The target was the DNA/RNA-binding protein Alba from a Candidatus Bathyarchaeota archaeon, possibly a single domain of it. The site was a mostly helical surface with adjoining loops, and the binder was a 115-residue nanobody.

Target sequence: MGSQLDTIKVGKKEVWAYVTACITSFNSGCKELTIRARGDAISKAVDVVNSLERSFLKKIDIKDIKISSDELEDGDKKIWKSAIEIRIAIS

Starting nanobody: EVQLVESGGGLVQAGESLRLSCAASGSSQIFHQFGWYRQPPGKQREGVAAIFMDIITWYAESVKGRFAISKANAKNTVYLQMNSLRPEDTAVYYCKVAQKLADYWGQGTQVTVSS

Residues were numbered sequentially along each chain, not by an antibody scheme. All structures and binding effects were model predictions, and experiments might show otherwise. Each variant was made from the incumbent, the best design up to that point.

## Variant 1: H32I/D103N

The complex bearing H32I/D103N was predicted to be far looser than the starting one. H32 in CDR1 had rested against target W16, and D103 in CDR3 had formed a salt bridge with target R54. The variant could not be placed reliably. Losing the charge pair was a plausible cause, but neither mutation was tested alone.

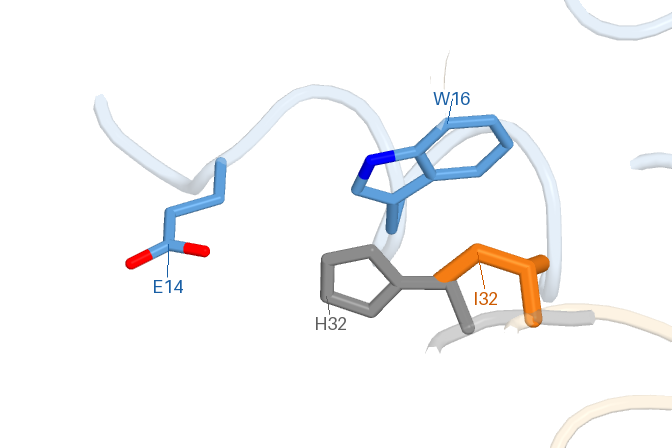
H32I near target E14 and W16, with the old side chain gray, the new one orange and target residues blue. The close-ups each come from a single predicted structure, whose polar contacts are dashed; a bond that most other predictions lack is treated as absent in the text.

## Variant 2: F52V

For F52V, the predicted strength of binding stayed about the same, and the mutation was not kept. F52 in CDR2 had touched target W16, I23, S55 and F56; valine reached only the first two. Binder Y37 gained a hydrogen bond to the target R54 backbone, while binder K96 lost one to target S55. A smaller hydrophobic side chain apparently sufficed.

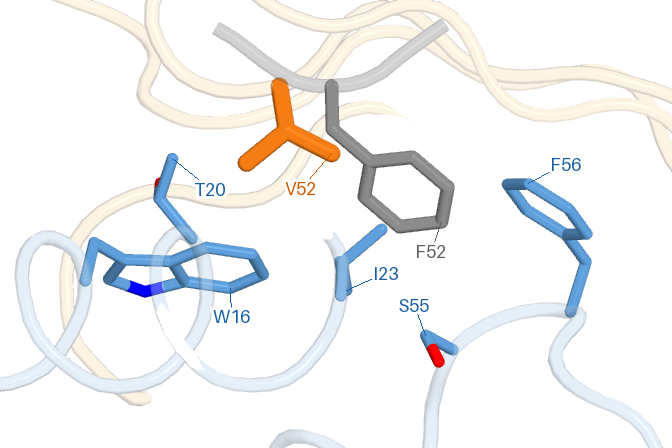
F52V among target W16, T20, I23, S55 and F56.

## Variant 3: A50Q/D103I

With A50Q/D103I, the binder was predicted to hold the target less tightly. A50 in CDR2 had only grazed target L57, and isoleucine could not replace the D103 salt bridge. No dependable pose emerged. Both variants lacking D103 had now suffered, suggesting that its charge mattered, although crowding by glutamine was also possible.

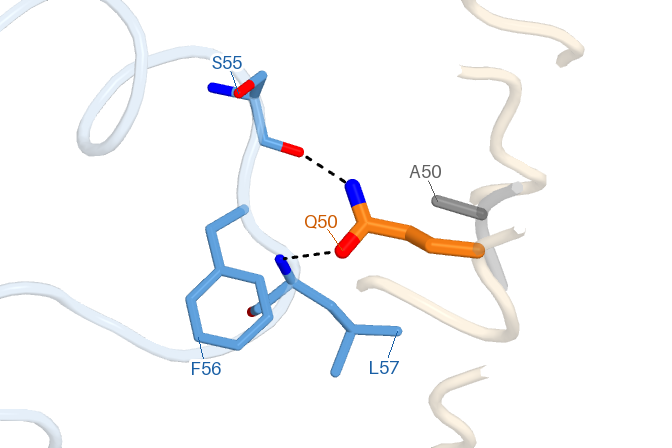
A50Q beside target S55, F56 and L57.

## Variant 4: I56N

In the I56N variant, the modelled interaction was weakened. This CDR2 position traded packing against target T24 for a hydrogen bond to it, and binder Y37 gained contact with target L57. The new bond may not have repaid the cost of stripping water from an amide.

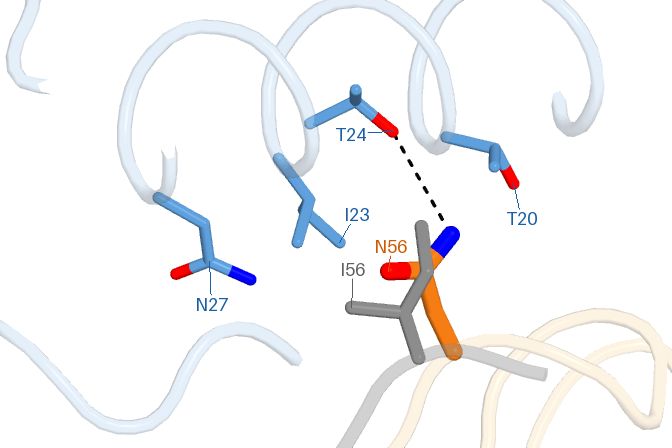
I56N near target T20, I23, T24 and N27.

## Variant 5: F52H/I56M

The complex bearing F52H/I56M was computed to be far looser than with the incumbent. A more polar ring replaced the phenylalanine against target W16 and I23, and a flexible chain replaced the isoleucine against target T24. Without a trustworthy pose or separate tests, the loss could not be assigned to either.

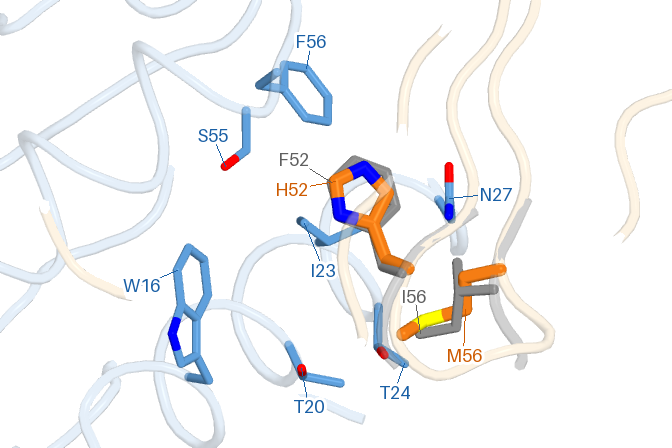
F52H/I56M with target W16, I23, T24, S55 and F56.

## Variant 6: H32R/W58N

For H32R/W58N, predicted binding grew stronger, and this became the incumbent. R32 kept the contact with target W16 and added packing and a salt bridge with target E14. In CDR2, W58 had lain across target N27, F56, L57 and K58; asparagine retained F56 and L57 and hydrogen-bonded to the latter's backbone. Binder F52 lost contact with target F56. Either new polar interaction could have supplied the gain.

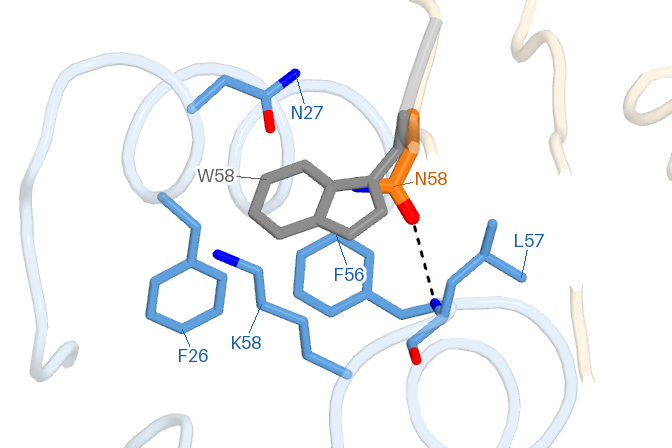
W58N beside target N27, F56, L57 and K58.

## Variant 7: Y59W

With Y59W, the binder was predicted to bind far less tightly. Y59 in CDR2 had only brushed target L57, yet the variant had no reliable pose. That contact did not explain so large a loss; perhaps the bulkier ring disturbed its neighbours.

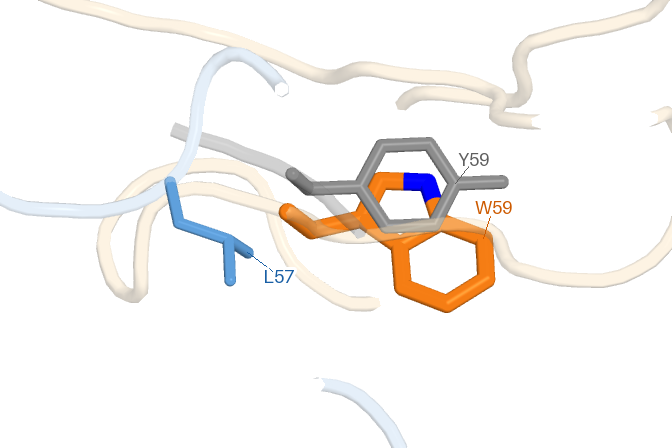
Y59W near target L57.

## Variant 8: F52L/Y59H

In the F52L/Y59H variant, the computed interaction was greatly weakened. L52 kept target W16 and V19 and gained T20, but lost I23 and S55. H59, like tyrosine, hardly reached target L57. Binder K100 gained a backbone hydrogen bond to target R54, and binder L101 left target D47. Since valine had been tolerated at 52, loss of the aromatic ring alone seemed an insufficient explanation.

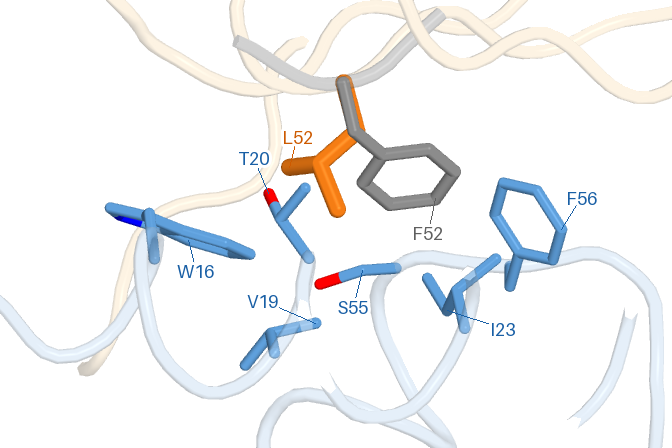
F52L among target W16, V19, T20, I23 and S55.

## Variant 9: Q33I/N58W

The complex bearing Q33I/N58W was expected to be far looser than with the incumbent. Q33 in CDR1 had sat against target W16 and S55, and N58 had bonded to the target L57 backbone. The variant's placement was uncertain. The starting design had accommodated W58, which cast suspicion on Q33I without isolating it.

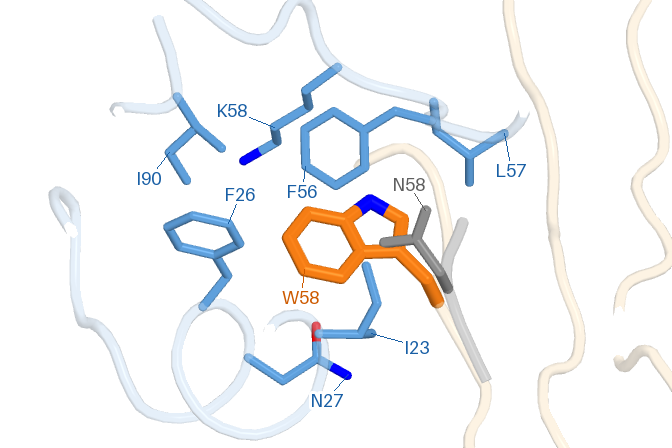
N58W near target F26, N27, F56, L57 and K58.

## Variant 10: K96L

For K96L, the predicted strength of binding shrank sharply. K96 in CDR3 had donated hydrogen bonds to target S55 and the backbone of target R54. Leucine's side chain could offer neither, and no convincing pose remained, suggesting that the lysine anchored the loop.

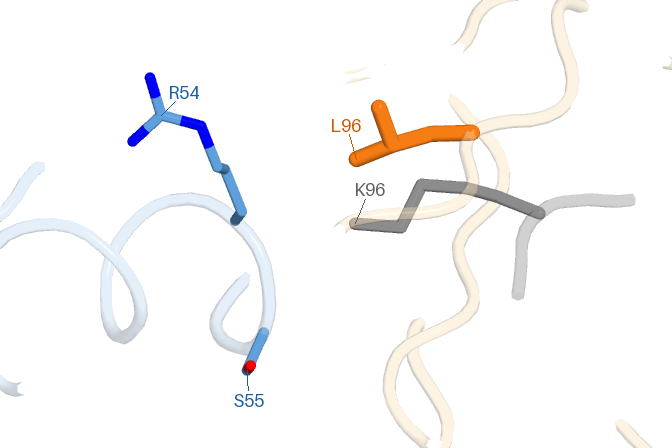
K96L beside target R54 and S55.

## Variant 11: F52L/L101P

With F52L/L101P, the binder was modelled as binding less tightly. L52 held target W16, V19 and I23 but lost S55, while P101 in CDR3 gave up leucine's contact with target D47. Binder K100 gained packing and a salt bridge with that aspartate, but binder K64 came close to target K58. Charge repulsion, reduced packing or a constrained loop could each have contributed.

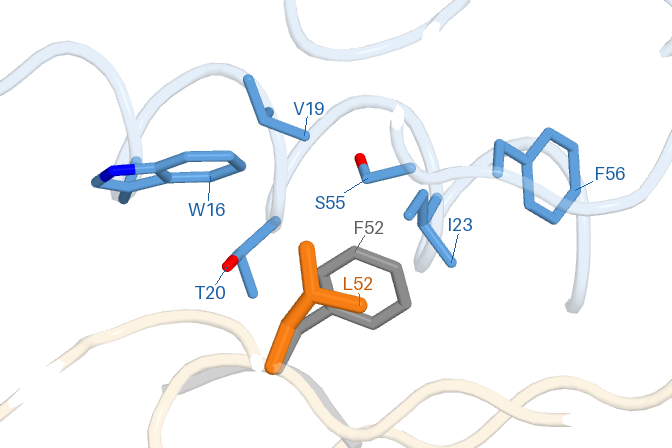
F52L with target W16, V19, I23 and S55.

## Variant 12: L101D

In the L101D variant, the predicted interaction was strengthened, and the mutation was carried forward. Leucine had leaned on target D47, whereas aspartate only skimmed target R54. The benefit seemed indirect: binder K100 formed a salt bridge with target D47, the binder Q99 backbone bonded to target R54, and binder A50 settled against target L57.

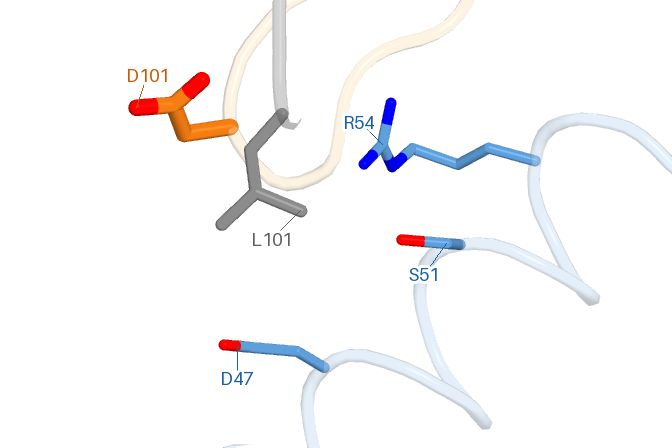
L101D near target D47, S51 and R54.

## Variant 13: F52Y/I56V

The complex bearing F52Y/I56V was predicted to be tighter, making this the incumbent. Y52 kept target W16, V19, I23 and S55, added T20, and hydrogen-bonded to S55 and the backbones of S55 and F56. V56 touched target T20 and I23, as isoleucine had. Binder N58 exchanged its contacts with target L57 for a hydrogen bond to target N27. Tyrosine's hydroxyl plausibly helped by adding bonds without sacrificing packing, though it was not tested alone.

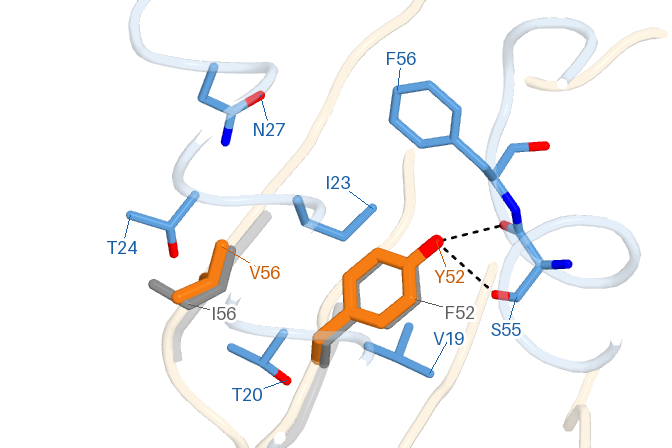
F52Y/I56V among target V19, T20, I23, S55 and F56.

## Variant 14: A98V/K100L

For A98V/K100L, the computed strength of binding grew, and both CDR3 mutations were kept. A98 had touched only target W16; valine also reached R54 and S55. L100 gave up lysine's packing and salt bridge with target D47, met target V15 instead, and retained the backbone bond to target R54. Together, the added packing apparently outweighed the lost charge pair.

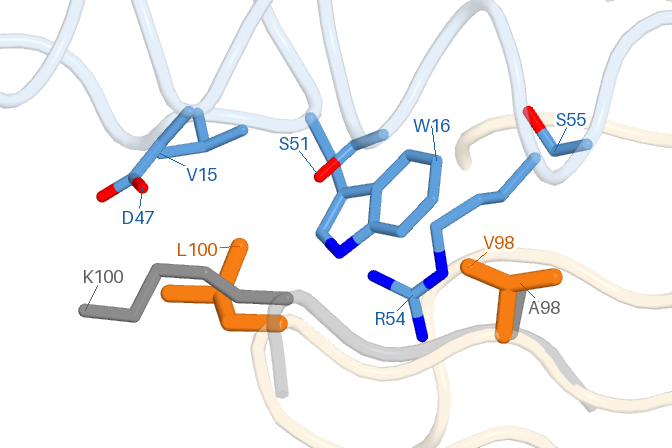
A98V/K100L with target V15, W16, D47, R54 and S55.

## Variant 15: Y52N

With Y52N, the binder was predicted to bind far less tightly. Asparagine touched only target I23 and made none of tyrosine's hydrogen bonds. It was probably too short to reach those partners and too polar to suit target W16, which even valine had contacted.

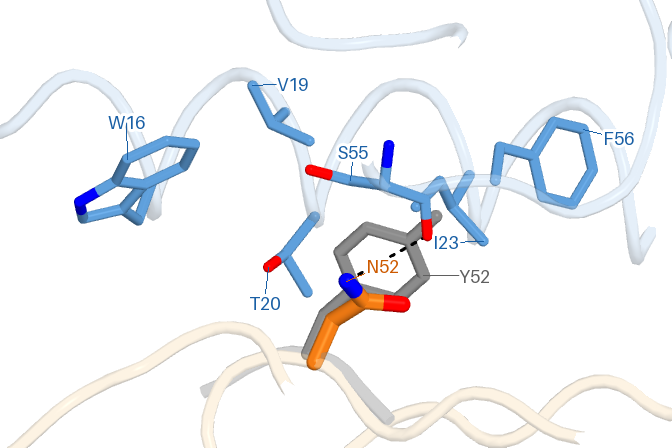
Y52N among target W16, V19, I23, S55 and F56.

## Variant 16: R32L/L100A

In the R32L/L100A variant, the modelled interaction was weakened. L32 stayed against target W16 but lost E14 and the salt bridge. A100 preserved the backbone bond to target R54 but no longer reached V15. Either loss could have accounted for the decline.

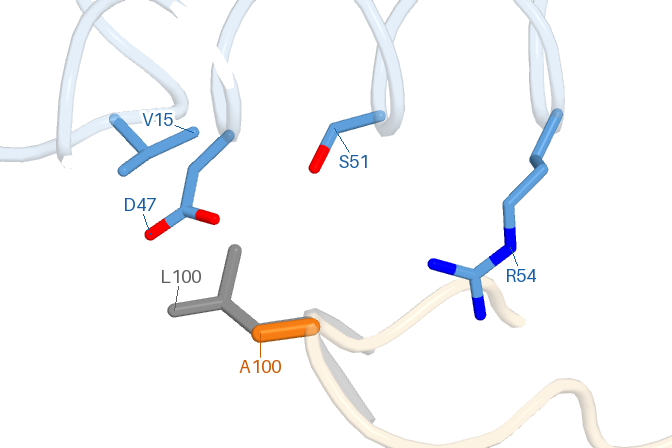
L100A near target V15, D47, S51 and R54.

## Variant 17: Y59L

The complex bearing Y59L was predicted to be about as tight as with the incumbent, which was retained. Leucine, like tyrosine, only grazed target L57, and binder N58 regained packing against that residue. This peripheral position apparently did not need an aromatic ring.

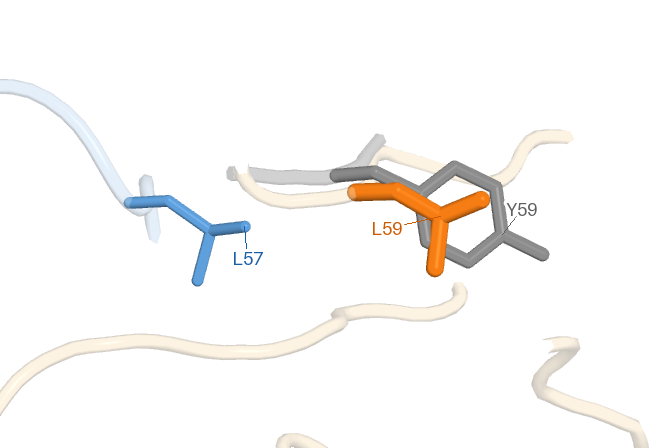
Y59L near target L57.

## Final design

The best design came from variant 14 and carried H32R/F52Y/I56V/W58N/A98V/K100L/L101D. It was predicted to bind far better than the start, with a confidently modelled interface.

Final sequence: EVQLVESGGGLVQAGESLRLSCAASGSSQIFRQFGWYRQPPGKQREGVAAIYMDIVTNYAESVKGRFAISKANAKNTVYLQMNSLRPEDTAVYYCKVVQLDADYWGQGTQVTVSS

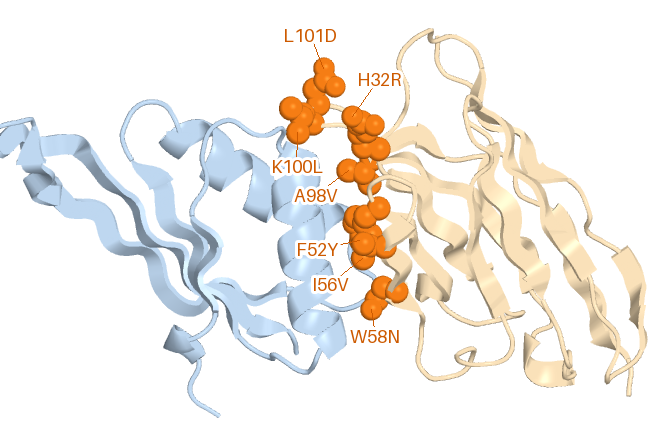
The final complex, with the target pale blue, the binder pale orange and side chains that differ from the start as orange spheres.

## What the target wanted

The predictions favored surrounding target W16 with binder R32, Q33, Y52, M53 and V98. At 52 they favored tyrosine, combining broad packing with hydrogen bonds to target S55 and F56. The preferred combinations also placed a positive side chain at 32 for target E14, a small polar one at 58 for target N27, and aliphatic ones at 56, 98 and 100.

Target R54 was the polar focus, held by binder K96, the acidic D103 and the backbones of 99, 100 and 102. Aspartate was favored over leucine at 101 despite little direct contact.

The predictions argued against leucine at 96, asparagine at 52 or 56, and tryptophan at 59. Less certainly, because those mutations came in pairs, they also argued against replacing Q33 or D103.